# Editing an antibody Fv against a resolvase HTH domain-containing protein

Target, a resolvase HTH domain-containing protein from Alphaproteobacteria: MTQYDPAPAIALIASIQTQLDRLKALVQTSQATPDPKDARNKLPDGKLTPRGVEVCYRLFDAGKTRYAVSEAMGISYGAATYRYGAWEKEGGPDREKQPLA

Starting Fv: VH: DVQLQESGPSLVKPSQTLSLTCSVTGDSITGDEWSWIRKFPGNRLEYMGYVAYRGITYYNPSLKSRISITRDTSKNQYYLDLNSVTTEDTATYYCANTRKFYWGQGTLVTVSA VL: DIVLTQSPATLSVTPGNSVSLSCRASQSIDSNLHWYQQKSHESPRLLIKAASTLASGIPSRFSGSGSGTDFTLSINSVETEDFGMYFCQQADSMPLTFGGGTKLEIK

The site spanned a target loop, Gly63 to Thr65, and nearby helices. Light-chain CDR-L3 hydrogen-bonded to the loop's backbone and light-chain Asn32 lay against target Tyr67, while the heavy chain reached target Arg66, Tyr77, Thr81 and Tyr84.

All structures were computed, and every binding outcome was predicted from a modeled interface, not measured. Numbering ran sequentially along each chain. Each mutant was built on and compared with the template, the best design up to that point.

## Heavy-chain Asp32 to Val, light-chain Ala50 to Ser and Ser93 to Thr

This mutant scored far below the template and could not be placed reliably on the target. Heavy-chain Asp32 had only grazed target Arg66 and Tyr77, light-chain Ala50 target Tyr67, and light-chain Ser93 the target loop. Such faint contacts did not explain the loss.

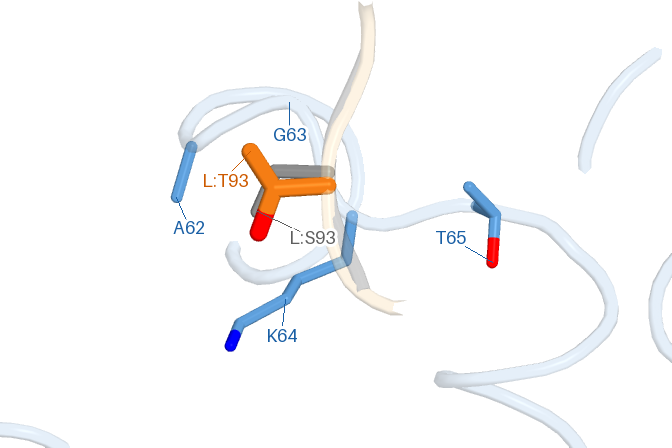
Light-chain Ser93 to Thr near target Gly63, Lys64 and Thr65, with the old side chain gray, the new one orange and the target blue. Dashes in these pictures mark polar contacts in a single prediction; the discussion ignores those that don't recur across predictions.

## Heavy-chain Glu33 to Lys, light-chain Met94 to Asp

Predicted binding was greatly reduced, and no dependable pose emerged. Heavy-chain Glu33 had formed a salt bridge with target Arg66, which lysine would probably repel. Light-chain Met94 had rested on target Thr65, a nonpolar contact ill suited to aspartate. Either edit could have been responsible.

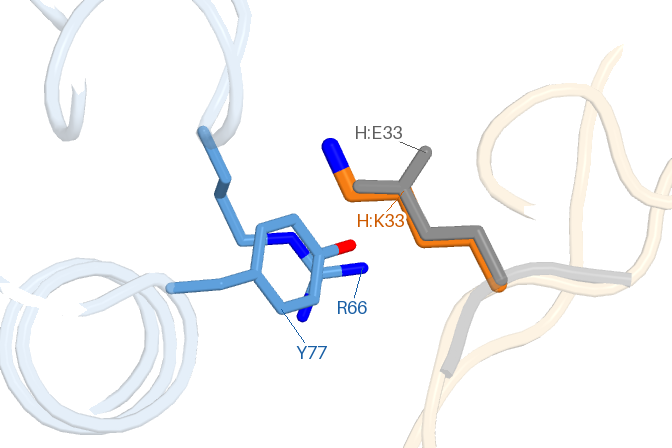
Heavy-chain Glu33 to Lys, laid onto the earlier pose, with target Arg66 and Tyr77.

## Heavy-chain Glu33 to Phe and Tyr53 to Gln, light-chain Met94 to Asn

These edits were predicted to weaken binding sharply, leaving the pose uncertain. They removed the acid paired with target Arg66, the ring against target Thr81 and the nonpolar side chain on target Thr65. Their separate costs were unknown.

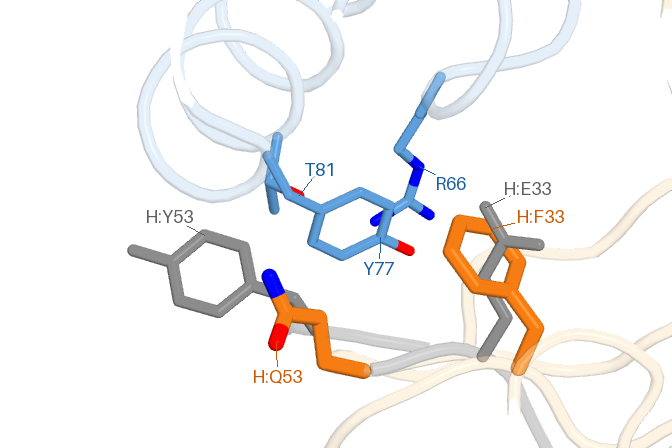
Heavy-chain Glu33 to Phe and Tyr53 to Gln, with target Arg66, Tyr77 and Thr81.

## Light-chain Ala91 to Met

Methionine at this CDR-L3 position scored above the template. It kept alanine's backbone hydrogen bond to target Thr65 and also reached target Tyr67. A flexible, sulfur-containing side chain suits an aromatic face, and this gain apparently outweighed lost packing between heavy-chain Ile56 and target Tyr84. The mutant became the template.

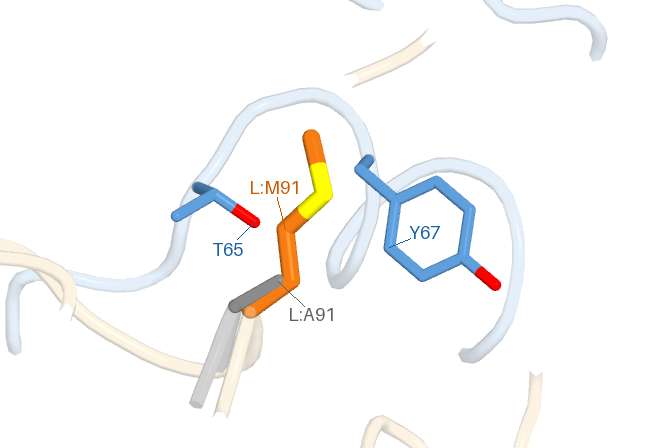
Light-chain Ala91 to Met, with target Thr65 and Tyr67.

## Light-chain His34 to Lys

With lysine in this CDR-L1 position, predicted binding was reduced. Histidine had brushed target Tyr67, whereas lysine made no lasting target contact. An unpaired charge beside the ring may have been costly.

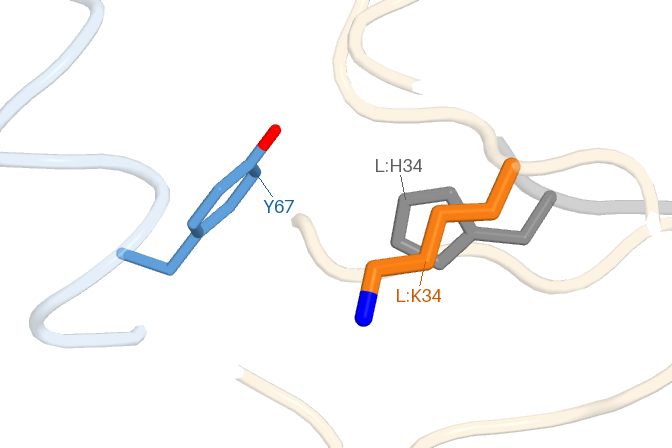
Light-chain His34 to Lys, beside target Tyr67.

## Light-chain Met91 to Leu and Asp92 to Ile

The double mutant scored far below the template, without a trustworthy pose. Light-chain Asp92 had made a salt bridge with target Lys64, which isoleucine could not supply. Branched leucine might also have fitted target Tyr67 less well than methionine, but it was never tested alone.

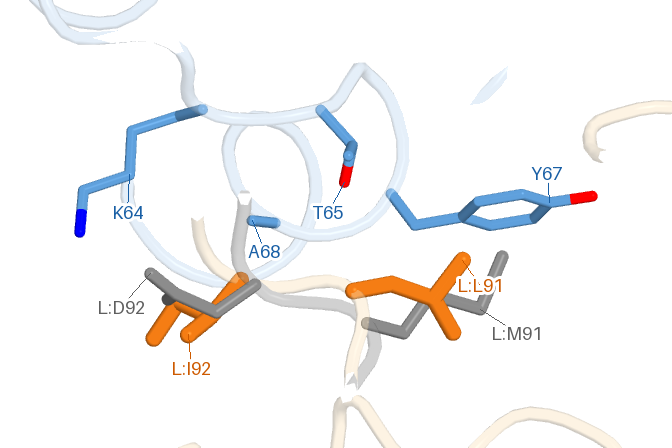
Light-chain Met91 to Leu and Asp92 to Ile, with target Lys64, Thr65, Tyr67 and Ala68.

## Heavy-chain Ala52 to Ser

Serine here in CDR-H2 was predicted to strengthen binding. Alanine had scarcely reached target Arg66, while the new hydroxyl hydrogen-bonded to it, probably supplying a polar partner with little added bulk. The edit joined light-chain Met91 in the template.

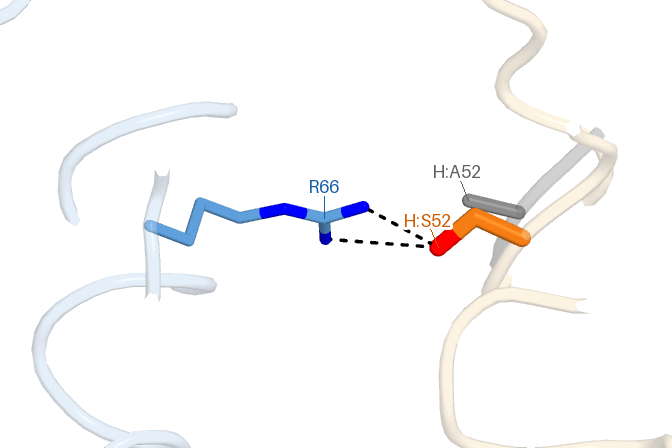
Heavy-chain Ala52 to Ser, beside target Arg66.

## Heavy-chain Arg99 to Tyr

This CDR-H3 mutant scored below the template. Arginine had lain against target Tyr77, and tyrosine contacted both that ring and target Tyr67. The broader aromatic packing did not account for the decline.

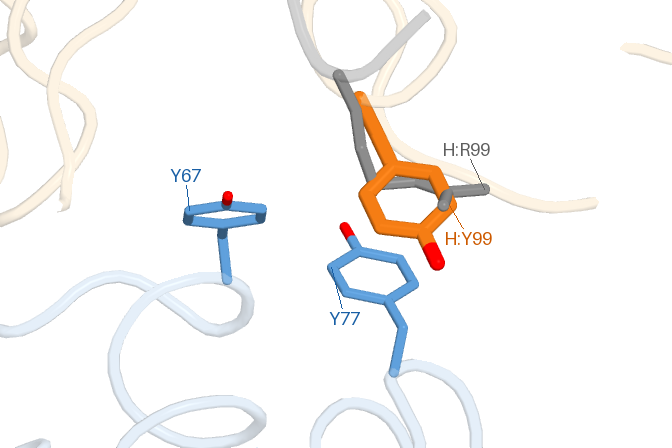
Heavy-chain Arg99 to Tyr, with target Tyr67 and Tyr77.

## Heavy-chain Tyr50 to Trp, light-chain Asp92 to Ile and Ser93 to Trp

Predicted binding was much reduced. Heavy-chain Trp50 packed against target Arg66 and Tyr84 but lost tyrosine's hydrogen bond to the arginine. Light-chain Trp93 covered target Ala62 to Lys64, while light-chain Ile92 kept only its backbone bond to target Thr65, giving up the salt bridge. Light-chain Asn32 also came off target Tyr67. The added bulk seemed a poor exchange for the polar pairings.

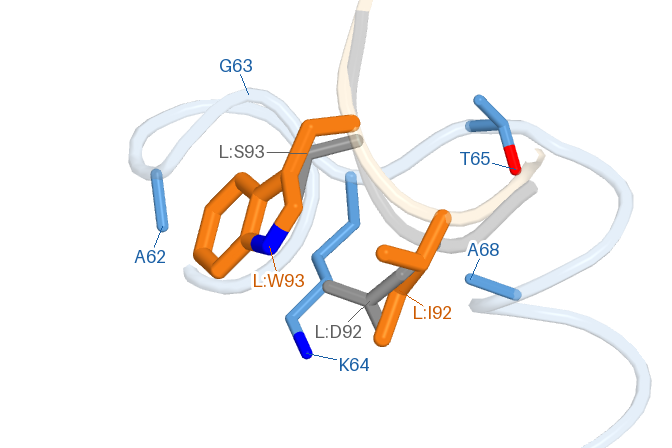
Light-chain Asp92 to Ile and Ser93 to Trp, with target Ala62 to Thr65 and Ala68.

## Heavy-chain Asp32 to Arg, Tyr50 to Trp and Tyr53 to His

Together these edits were predicted to weaken binding. Heavy-chain Trp50 lay against target Tyr84, but heavy-chain Arg32 and His53 held no consistent target contact. Target Arg66 lost its hydrogen bonds from both heavy-chain Tyr50 and Ser52, a plausible cause.

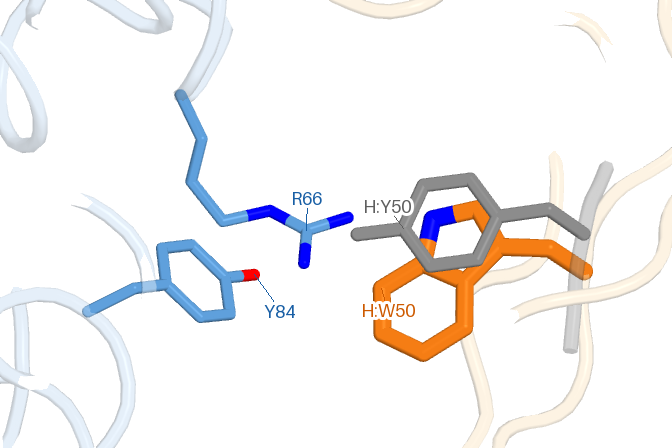
Heavy-chain Tyr50 to Trp, with target Arg66 and Tyr84.

## Heavy-chain Arg54 to Tyr, light-chain Asp92 to Tyr

This pair scored well below the template, by a wide margin. Heavy-chain position 54 stayed clear of the target with either residue. Light-chain Tyr92 kept the packing against target Lys64 and the backbone bond to target Thr65, but the salt bridge vanished, as did light-chain Asn32's contact with target Tyr67.

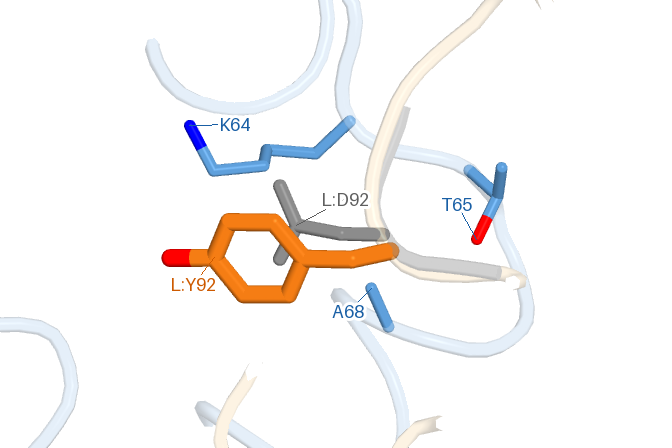
Light-chain Asp92 to Tyr, with target Lys64, Thr65 and Ala68.

## Heavy-chain Tyr53 to Val and Ile56 to Asn, light-chain Asp92 to Leu

Predicted binding was severely reduced, and the model found no convincing placement. The two heavy-chain residues had only skimmed target Thr81, Tyr84 and Glu88. Removing the charge opposite target Lys64 was the likelier cause, though not an isolated one.

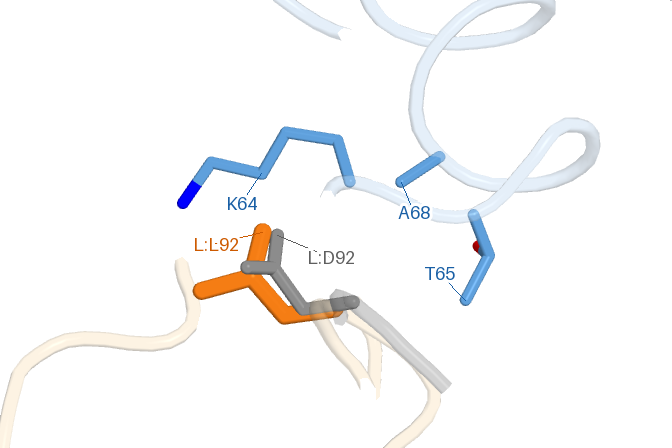
Light-chain Asp92 to Leu, with target Lys64, Thr65 and Ala68.

## Heavy-chain Tyr53 to Leu and Arg99 to Thr, light-chain Leu96 to Ala

The triple mutant scored far below the template. Heavy-chain Leu53 settled against target Thr81, heavy-chain Thr99 met target Tyr67 as well as Tyr77, and light-chain His34 gained packing on target Tyr67. Light-chain Ala96 lost leucine's faint touch on target Thr65. These contacts left so large a drop unexplained.

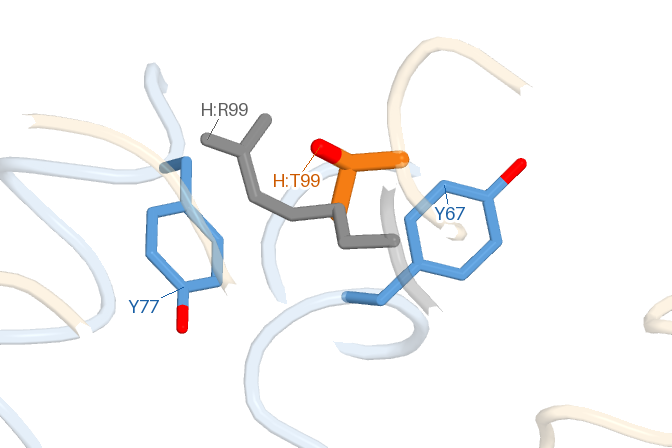
Heavy-chain Arg99 to Thr, with target Tyr67 and Tyr77.

## Light-chain Asp92 to Tyr

Alone, this edit was predicted to weaken binding greatly. Tyrosine packed against and hydrogen-bonded to target Lys64, keeping the backbone bond to target Thr65. Target Tyr67 gained heavy-chain Arg99 as a partner but lost light-chain Asn32. In this pose, a neutral hydrogen bond apparently could not replace the salt bridge.

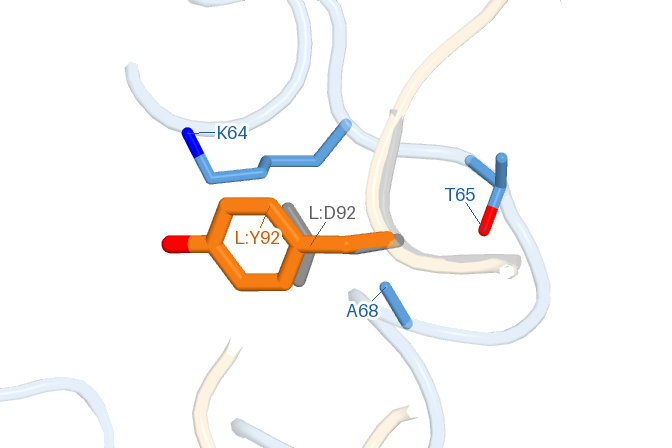
Light-chain Asp92 to Tyr as a single edit, with target Lys64, Thr65 and Ala68.

## Light-chain Asp92 to Val

Valine scored far below the template and gave no credible pose. It offered target Lys64 neither a charge nor a side-chain hydrogen bond, supporting the inference that this template relied on the aspartate.

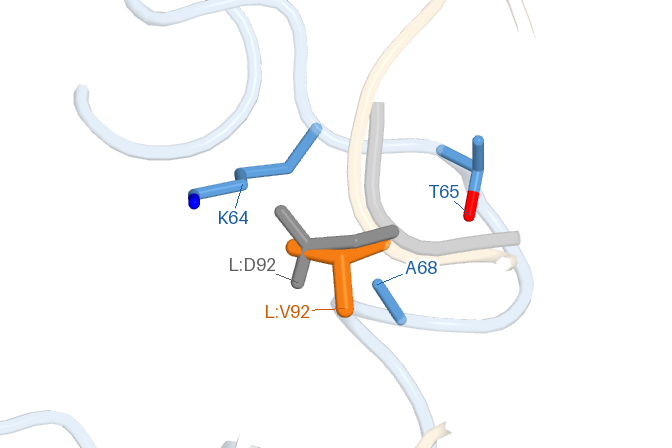
Light-chain Asp92 to Val, with target Lys64, Thr65 and Ala68.

## Heavy-chain Ile56 to Arg and Arg99 to Tyr, light-chain Asp92 to Tyr

Predicted binding was improved, and the pose shifted. Where isoleucine had made only glancing contact, heavy-chain Arg56 formed a salt bridge with target Glu88, hydrogen-bonded to target Tyr84 and packed against target Trp87. Heavy-chain Tyr99 lay along target Thr65 to Tyr67 and bonded to the backbone of target Arg66. Light-chain Tyr92 lacked the old salt bridge but rested on target Lys64 and Ala68.

Heavy-chain Asp32 took over the salt bridge to target Arg66 from heavy-chain Glu33, which moved its hydrogen bond from target Tyr77 to Tyr84. Both tyrosine edits had scored below the template alone, so the shifted pose may have accommodated them. The arginine was never isolated, and the credit belonged to the combination. All three edits entered the template.

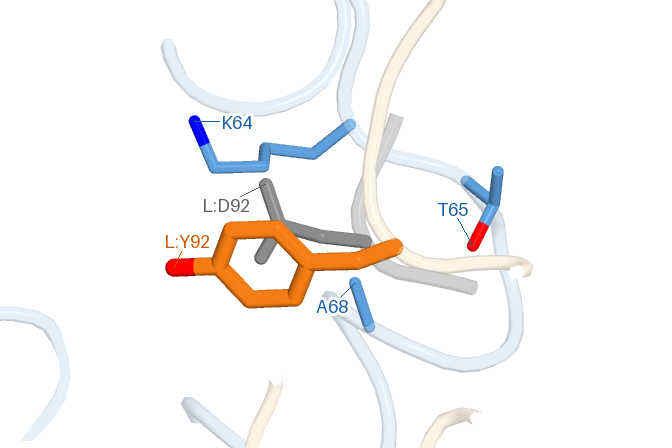
Light-chain Asp92 to Tyr in the triple mutant, with target Lys64, Thr65 and Ala68.

## Light-chain His34 to Met and Met94 to Leu

This mutant scored above the template, and both edits were kept. Light-chain Met34 packed against target Tyr67, as histidine by then did. Light-chain Leu94 preserved the backbone hydrogen bond with target Gly63 and added packing there. A closer nonpolar fit was plausible at either position, but the effects were not separated.

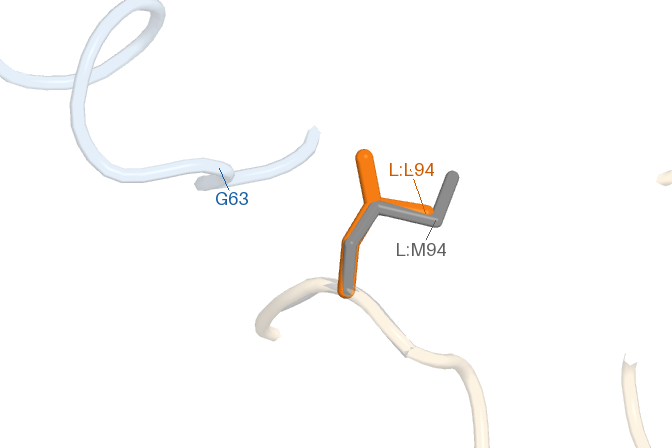
Light-chain Met94 to Leu, beside target Gly63.

## The resulting design

Best design overall: VH: DVQLQESGPSLVKPSQTLSLTCSVTGDSITGDEWSWIRKFPGNRLEYMGYVSYRGRTYYNPSLKSRISITRDTSKNQYYLDLNSVTTEDTATYYCANTYKFYWGQGTLVTVSA VL: DIVLTQSPATLSVTPGNSVSLSCRASQSIDSNLMWYQQKSHESPRLLIKAASTLASGIPSRFSGSGSGTDFTLSINSVETEDFGMYFCQQMYSLPLTFGGGTKLEIK

It carried heavy-chain Ser52, Arg56 and Tyr99 with light-chain Met34, Met91, Tyr92 and Leu94. It scored far above the starting Fv, and its interface was modeled with confidence. Heavy-chain Ser52 now hydrogen-bonded to target Glu88, and light-chain Ser31 to target Glu71.

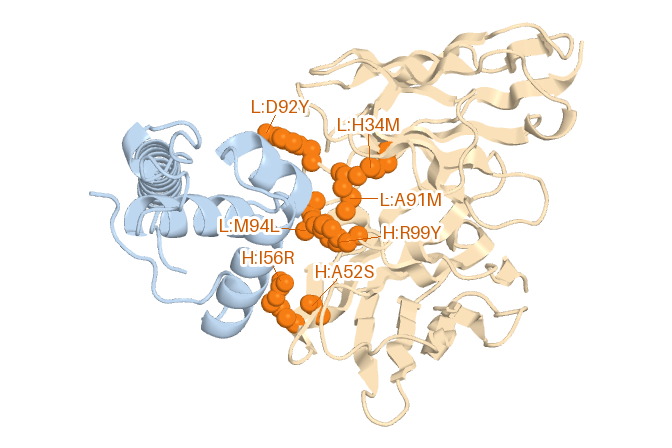
The whole final complex, target pale blue and binder pale orange, with side chains that differ from the start as orange spheres.

## What the predictions favored at this site

The predictions favored CDR-L3 backbone hydrogen bonds to target Gly63 and Thr65, with a nonpolar residue at light-chain 94. Target Tyr67 suited uncharged packing partners: light-chain Asn32, Met34 and Met91, and heavy-chain Tyr99. Target Arg66 called for an acid, at heavy-chain 33 initially and 32 after the shift. Around target Tyr84, Trp87 and Glu88, the favored set was heavy-chain Glu33, a small hydroxyl at 52, an aromatic ring at 53 and arginine at 56.

Opposite target Lys64, aspartate was preferred at light-chain 92, and tyrosine was favored only alongside heavy-chain Arg56 and Tyr99. The predictions disfavored branched aliphatic residues at light-chain 92, lysine at light-chain 34, and combinations that stripped target Arg66 of its polar partners, even when they added packing.